# Nanobody design against a Bifidobacterium toxin

Target, a toxin from Bifidobacterium: MIECEESAYKHWLTQPQIDYVFQHPVAVFEVQSRRPGDRVMAVLGYPDEFRERPVELLVSQRSRKVFHAMDCREEWLYKFND

Starting nanobody, numbered sequentially along the chain: QLQLQESGPGLVKPSETLSLTCTVSGGSVSSSSARWGWIRQPPGKGLEWIGHILGSIFPQYNPSLENRVTISVDTSKNQFSLKLSSVTAADTAVYYCARTEYDKRSGSHRYYRGQGTLVTVSS

Predicted starting complex, target first:
């Protein structure tokens, strides 16, 4: 189970859904951090096996927690295609 | 074809740090969805997960070992490593490096493992 900051739940993703994305990553890459002195990793994936909802997690290296979980940004949606 | 090869000392003294390197060939350690990890098998026992690193910046460790383990990636050398501090005889095992990735096309995980290297902790 990946730990989450309170802000990760703002967009109605549940802990099991966040865990599923983290365990089934479609793409993982570093993104520019708005947090001074922190490195941020984006984890993209689906929140369940039905693969209907592309999700983006942002994970802080400093806190080691997900601080953002929501529908994937349009600029990253191409990473779900094959 | 992806290959993983462990390297490092086969003998480590008690209380010292066990240090192993996994060299990746036929693929990139910077793969966007892979977990790069370490497992071990003590003599006569089952496999024990040590930990892995996702996205070269996010390690996760076995809670029973987390106080003593560090996993890191060197992208310039296409390698990842294990450091296990304060070893005892209980850390004697065959150590394997591994890659796990979710393959969205098949909906399953793919698993790759090195040949393993024996590390003995002895005075």
């Amino acid at each position: 189970m990946i730990e989450c900051e309170e802000s990760a739940y703002k967009h109605w993703l549940t802990q099991p859904q966040i865990d599923y994305v983290f365990q089934h990553p479609v793409a993982v890459f570093e993104v520019q951090s708005r947090r001074p002195g922190d490195r941020v990793m984006a984890v993209l994936g689906y929140p369940d096996e039905f693969r209907e909802r592309p999700v983006e997690l942002l994970v802080s290296q400093r806190s080691r927690k997900v601080f953002h979980a929501m529908d994937c940004r349009e600029e990253w949606l191409y990473k779900f295609n094959d | 074809q992806l290959q993983l090869q462990e390297s490092g000392p086969g003998l480590v003294k008690p209380s010292e740090t066990l240090s192993l390197t996994c060299t990746v060939s036929g693929g990139s350690v910077s793969s966007s969805s892979a977990r790069w990890g370490w497992i071990r098998q003590p003599p006569g026992k089952g496999l024990e997960w040590i930990g892995h690193i996702l996205g070269s910046i996010f390690p996760q460790y076995n809670p029973s070992l987390e106080n003593r383990v560090t996993i890191s990636v060197d992208t310039s050398k296409n390698q990842f490593s294990l450091k296990l501090s304060s070893v005892t005889a209980a850390d004697t095992a065959v150590y394997y490096c591994a890659r796990t990735e979710y393959d969205k096309r098949s909906g399953s995980h793919r698993y790759y493992r090195g040949q393993g290297t024996l590390v003995t902790v002895s005075s």

All structures and all gains, losses or ties described here were computed estimates, not measurements.

1. The first candidate combined Q60→I in CDR2 with R105→N in CDR3. Q60 had rested on target F22, while R105 only grazed target R51 and D82. The candidate ranked far lower than the starting design, which remained the incumbent. No reliable binding pose emerged, and the loss could not be assigned to either mutation.

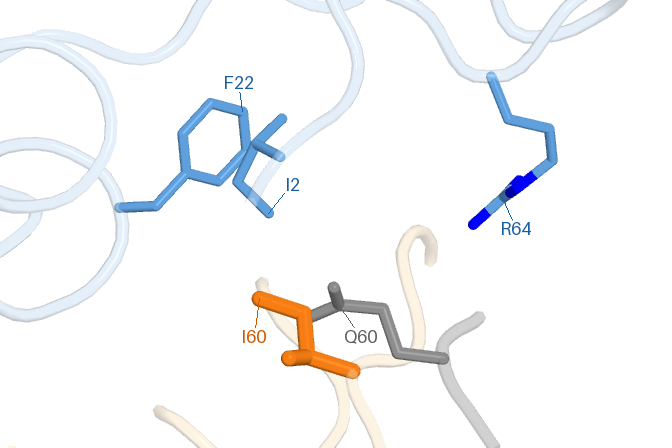
Q60→I near target I2, F22 and R64, with the old side chain gray, the new one orange and target residues blue. Throughout, dashed lines are the polar contacts of just the one model drawn; the description keeps to bonds found in a majority of the models.

2. S32→D in CDR1 was paired with F58→Y in CDR2. S32 had formed a backbone-to-backbone hydrogen bond with target V28, and F58 had sat among target I2, F22, M41, V59 and R64. The result was a predicted loss. The binder's placement was uncertain, leaving open whether the new charge or the added hydroxyl was responsible.

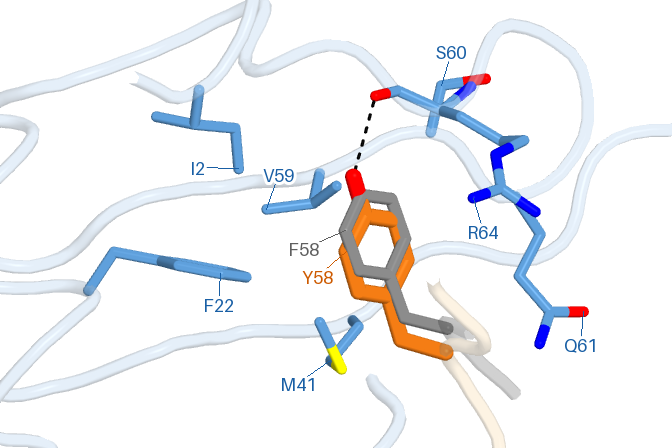
F58→Y among target I2, F22, M41, V59 and R64.

3. This candidate carried I57→Y in CDR2 and K104→L in CDR3. I57 had lain against target R39 and M41. K104 had touched target V26, formed a salt bridge with target D82 and hydrogen-bonded to the target backbone at K79, F80 and N81, while its own backbone bonded to target R51. Predicted affinity was much lower. Leucine cannot make lysine's side-chain bonds, but without a dependable pose that was only a possible cause.

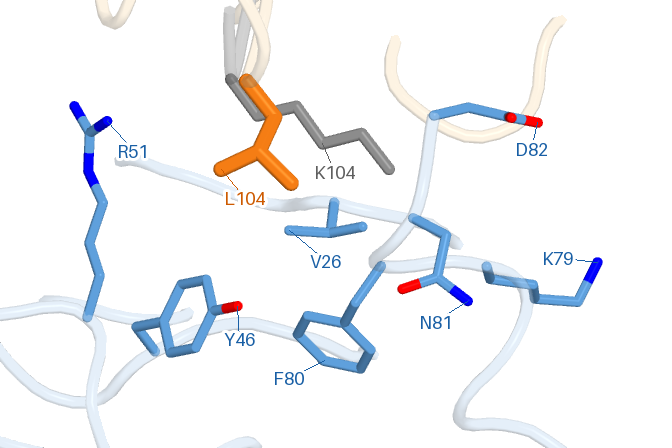
K104→L with target V26, Y46, R51 and K79 through D82.

4. K104→R and R105→S changed adjacent CDR3 residues: the lysine that reached the target's C-terminal tail, K79 through D82, and the arginine that brushed target R51 and D82. The candidate ranked far worse and could not be placed with confidence. Keeping a positive charge at binder position 104 was evidently not enough in this combination.

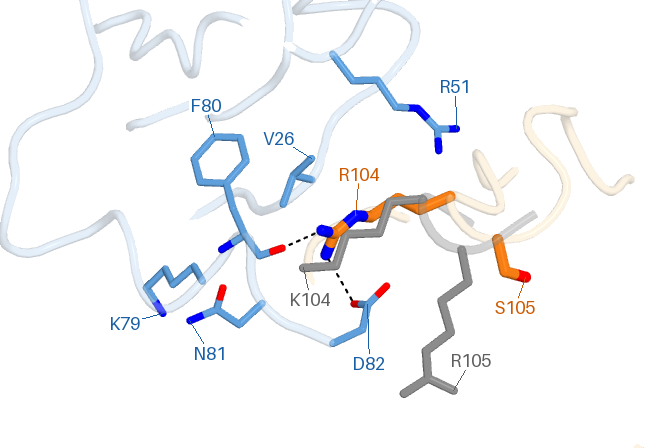
K104→R and R105→S near target V26, R51 and D82.

5. S32→W put the largest side chain on the CDR1 residue whose backbone paired with the target strand at V28. It was expected to be a much weaker binder. No trustworthy pose was obtained. Since the original bond needed no side chain, tryptophan may have added bulk that disturbed the loop's fit along the strand.

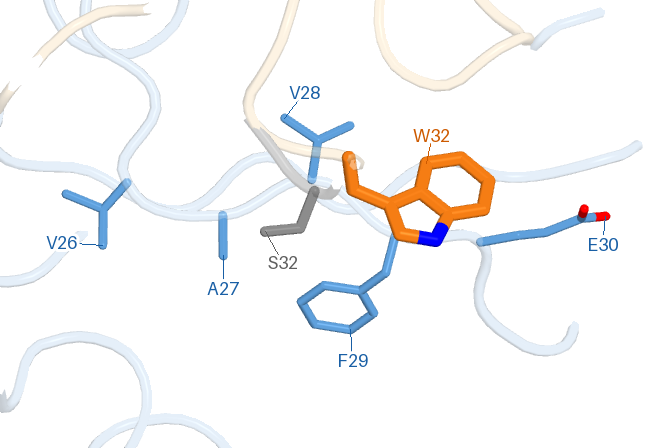
S32→W laid onto the incumbent's pose, beside target V26 through E30.

6. P59→D replaced a CDR2 proline whose backbone hydrogen-bonded to target R64. The candidate ranked higher and became the incumbent. D59 kept the backbone bond and added a salt bridge to the same arginine. Placing a carboxylate beside this positive target residue was the likely source of the gain.

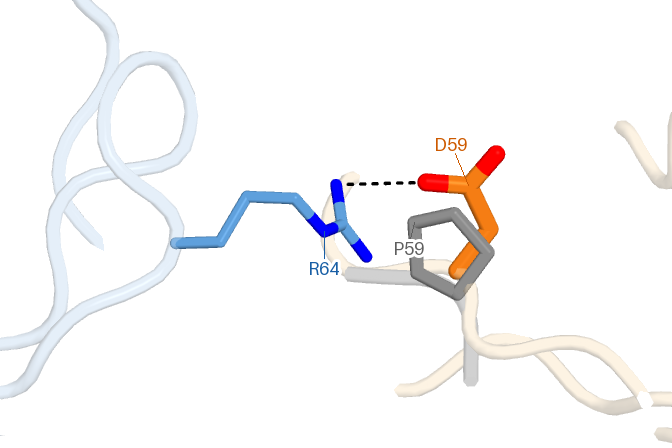
P59→D beside target R64.

7. K104→L was tried alone. In the incumbent, K104 touched target V26, bonded to the backbone of target F80, paired with target D82 and held target R51 through its own backbone. A large predicted loss followed. L104 kept the backbone bond to R51 and lay against target V26, Y46 and R51, but gave up the links to the tail. Leucine's particular fit apparently did not make up for them in this design.

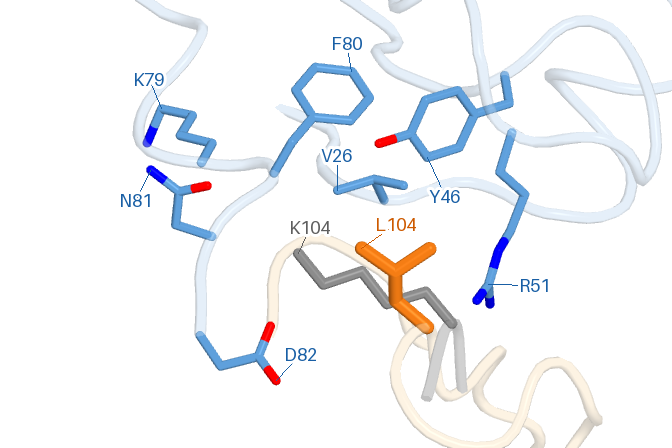
K104→L among target V26, Y46, R51, F80 and D82.

8. S33→L enlarged a CDR1 residue that rested against target P25. The candidate ranked far lower. L33 touched target A27 and V28 as well as P25, but binder K104, R105 and H109 lost contacts with target F80, D82 and H24, respectively. The larger side chain may have shifted the binder, gaining local packing at the expense of CDR3.

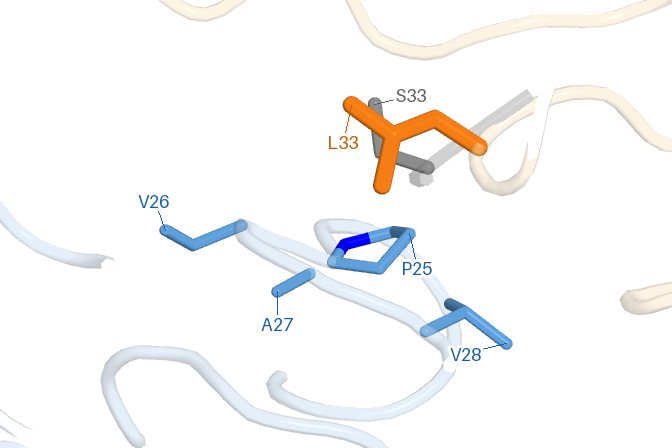
S33→L alongside target P25, V26, A27 and V28.

9. S32→R came with H109→F in CDR3. S32 had paired with the backbone of target V28, while H109 had hydrogen-bonded to the backbone of target Q23 and leaned on target H24. Predicted affinity was far lower, and the pose was unresolved. Added bulk at binder position 32 and the loss of histidine's hydrogen-bonding ring were both plausible causes.

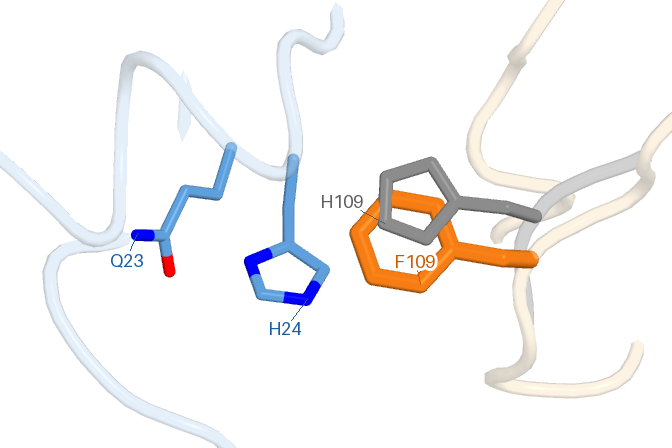
H109→F next to target Q23 and H24.

10. I57→S was combined with G107→W in CDR3. I57 had contacted target E30, R39 and M41, with a backbone hydrogen bond to target Q61, whereas G107 hardly reached target R51. This candidate ranked much worse and yielded no convincing complex. Serine may have removed useful packing, or tryptophan may have strained a loop that relied on glycine's flexibility.

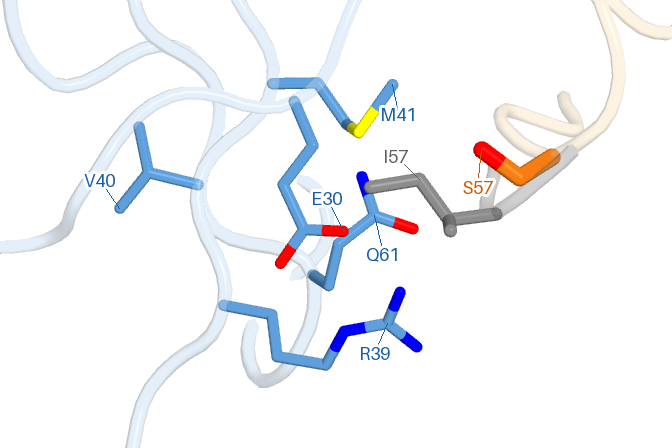
I57→S with target E30, R39, M41 and Q61.

11. R35→Q in CDR1 accompanied the reversion D59→P. R35 had hydrogen-bonded to the backbone of target F22, and D59 had held target R64 by a backbone bond and a salt bridge. The predicted loss was large, with no reliable pose to inspect. Proline had already ranked below aspartate here, so any separate cost of shortening R35 remained unknown.

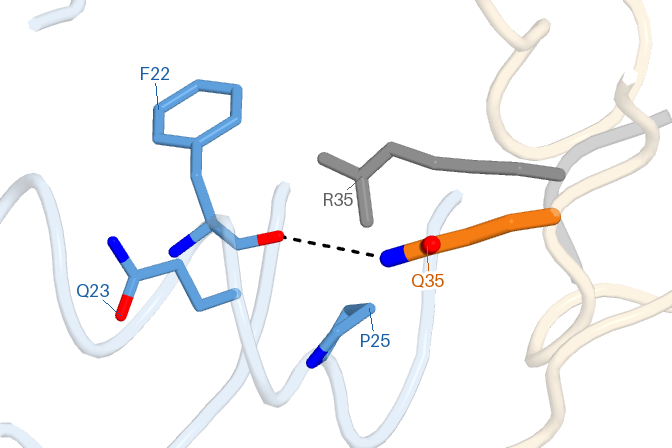
R35→Q near target F22, Q23 and P25.

12. The next mutations were I57→F and K104→I. I57 had contacted target E30, R39, M41 and Q61, and K104 had engaged target V26, R51, F80 and D82. The candidate ranked better, and both mutations were carried forward. F57 spread over target R39, V40, M41 and Q61, while I104 lay against target Y46 and R51 and kept the backbone bond to R51. Binder S56 gained hydrogen bonds to target E30 and R39, although binder Q60, Y102 and R105 lost contacts with target F22, P25 and D82, respectively. A better CDR2 fit may have outweighed the lost salt bridges, or isoleucine may have suited its site better than leucine had; neither mutation was tested alone.

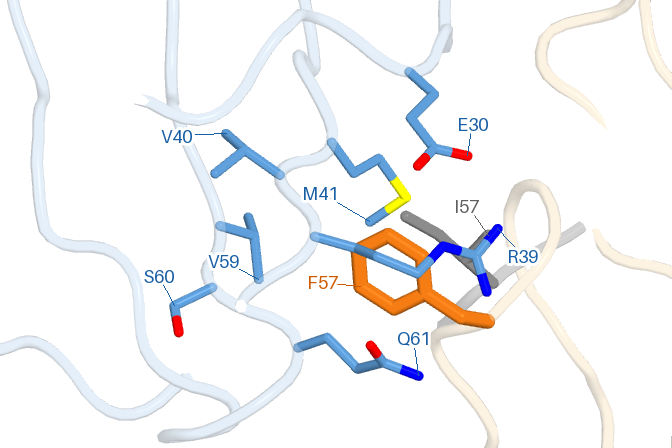
I57→F with target E30, R39, V40, M41 and Q61.

13. S33→D altered a serine that now hydrogen-bonded to the backbone of target P25 and nestled against target P25, V26 and A27. The candidate was expected to be a far weaker binder. Its pose was uncertain, but a larger, charged side chain was probably hard to accommodate so close to this nonpolar stretch.

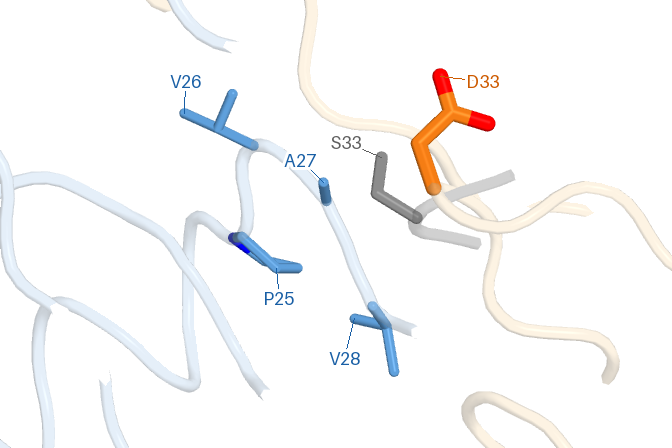
S33→D beside target P25 through V28.

14. L54→A trimmed a CDR2 leucine that contacted target F22, V28 and M41. It ranked far below the incumbent, and no binding geometry could be trusted. Alanine was presumably too short to cover this hydrophobic patch, which suggested that the leucine served as an anchor.

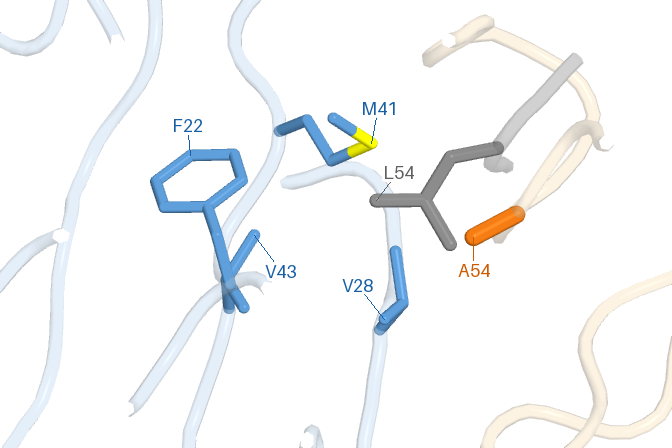
L54→A facing target F22, V28, M41 and V43.

15. S56→T and F58→Y were made together in CDR2. S56 had hydrogen-bonded to target E30 and R39, and F58 had occupied the site lined by target I2, F22, M41, V59 and R64. The pair brought a predicted gain and became the incumbent. Both new residues kept the same partners, and binder H109 lost its packing against target H24, so the contacts did not explain the improvement. The result hinted that S32→D had been the liability in candidate 2, although the background differed.

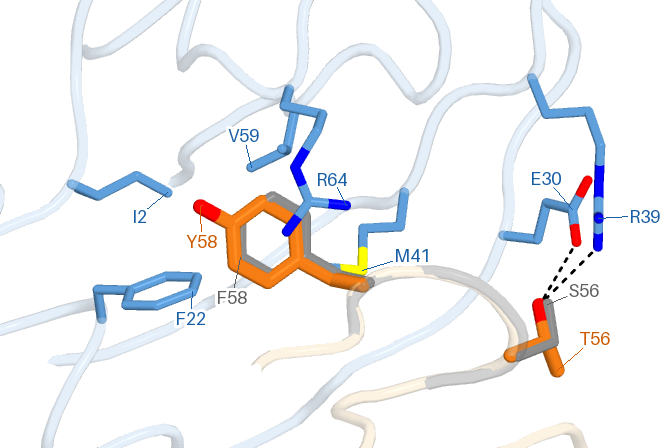
S56→T and F58→Y with target I2, F22, E30, R39, M41, V59 and R64.

16. Y102→H and H109→L changed CDR3, where Y102 had leaned on target H24 and H109 had bonded to the backbone of target Q23. Predicted affinity was lower. H102 kept the H24 contact and picked up a bond to the Q23 backbone, but L109 found no lasting partner. Binder S33 and I104 also lost contact with target A27 and Y46, respectively. The relocated hydrogen bond apparently did not offset the looser packing.

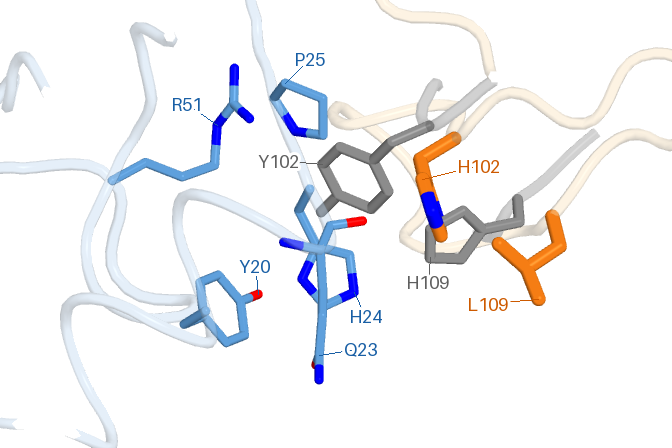
Y102→H and H109→L near target Q23, H24, P25 and R51.

17. F57→I and D59→P restored two starting residues. F57 had covered target R39, V40, M41, S60 and Q61, and D59 had paired with target R64. The candidate ranked much lower. I57 touched target E30, R39 and M41 and made a backbone bond to target Q61, while P59 kept only the backbone bond to R64. Binder S32, Y58 and Q60 gained contacts with target V28, R64 and F22, respectively, but binder S33 left target A27 and binder T56 lost its bonds to target E30 and R39. The ring, the salt bridge and the T56 bonds together seemed worth more than their replacements.

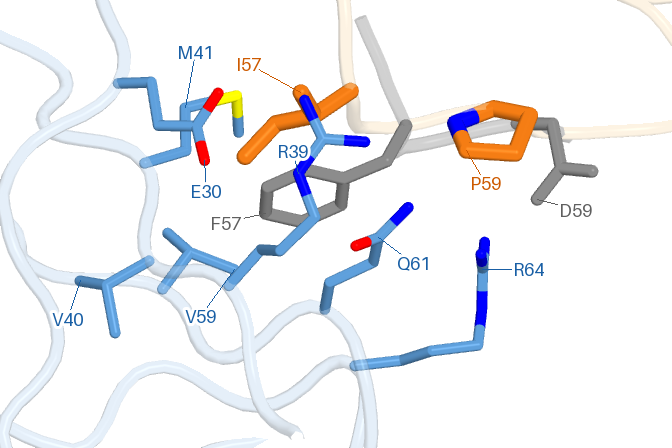
F57→I and D59→P with target E30, R39, M41, Q61 and R64.

18. Y58→F was paired with I104→R. Y58 had sat among target I2, F22, M41, V59 and R64, and I104 against target Y46 and R51. The candidate ranked worse. F58 kept the same neighbours. R104 retained the backbone bond to R51 but turned toward target V26 and F80, bonding to the F80 backbone and forming a salt bridge with target D82. Reconnecting to the tail apparently did not compensate for losing the isoleucine packing, the tyrosine hydroxyl or both.

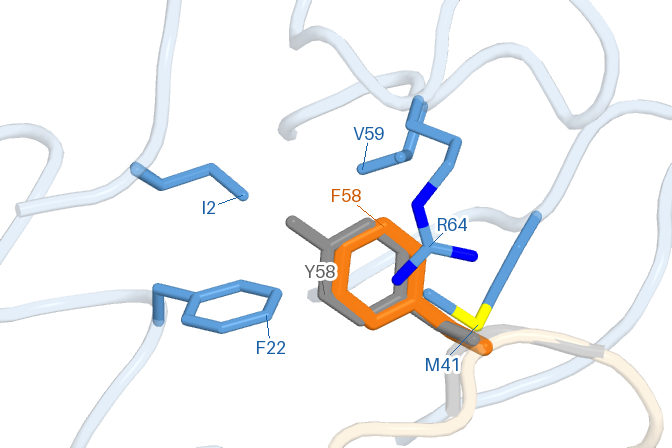
Y58→F among target I2, F22, M41, V59 and R64.

19. S32→F replaced a serine that by now only skimmed target V28. The outcome was a large predicted loss. F32 touched target A27 and made the backbone bond to V28, while binder S33 lost its own contact with A27. These changes did not account for so large an effect, though it agreed with the earlier losses for larger residues at this position.

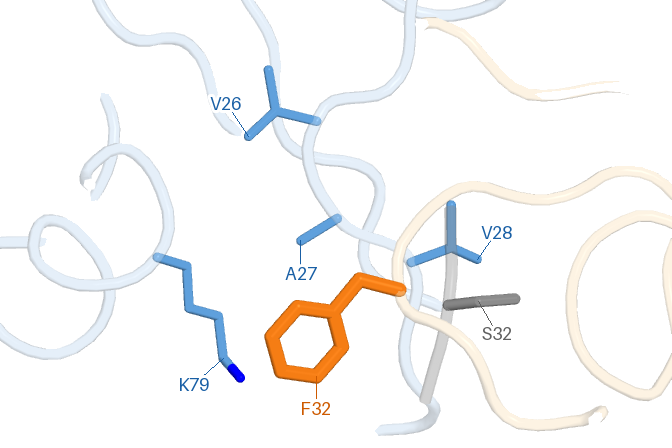
S32→F near target V26, A27, V28 and K79.

Candidate 15 was the best design overall and ranked far higher than the start. It carried S56→T, I57→F, F58→Y, P59→D and K104→I, and its interface was predicted with moderate confidence.

Final nanobody: QLQLQESGPGLVKPSETLSLTCTVSGGSVSSSSARWGWIRQPPGKGLEWIGHILGTFYDQYNPSLENRVTISVDTSKNQFSLKLSSVTAADTAVYYCARTEYDIRSGSHRYYRGQGTLVTVSS

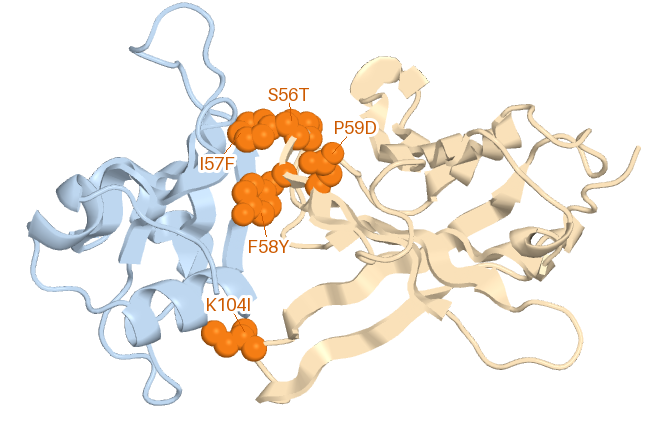
The final complex, with the target pale blue, the binder pale orange and side chains that differ from the start as orange spheres.

The predictions favored a binder whose CDR2 covered the target's hydrophobic surface around F22 and M41. That meant a substantial nonpolar side chain at binder position 54, where leucine far outranked alanine, and aromatic rings at 57 and 58. Beside them, the predictions preferred a small hydroxyl residue at 56 for target E30 and R39, and aspartate at 59 for target R64. Only the aspartate's gain was isolated; the other retained mutations arrived in pairs.

In CDR1, the predictions favored small serines at 32 and 33, with R35 kept for its bond to the backbone of target F22. In CDR3, they favored Y102 against target H24 and H109 bonded to the backbone of target Q23, although these two and R35 were only changed alongside other residues. Binder position 104 accepted lysine reaching the target's tail or, together with binder F57, isoleucine against target Y46 and R51. The changes to avoid were bulk or charge at binder positions 32 and 33, truncation at 54, a return to proline at 59 and leucine at 104. Extra local contacts did not ensure higher predicted affinity, especially when contacts elsewhere were lost.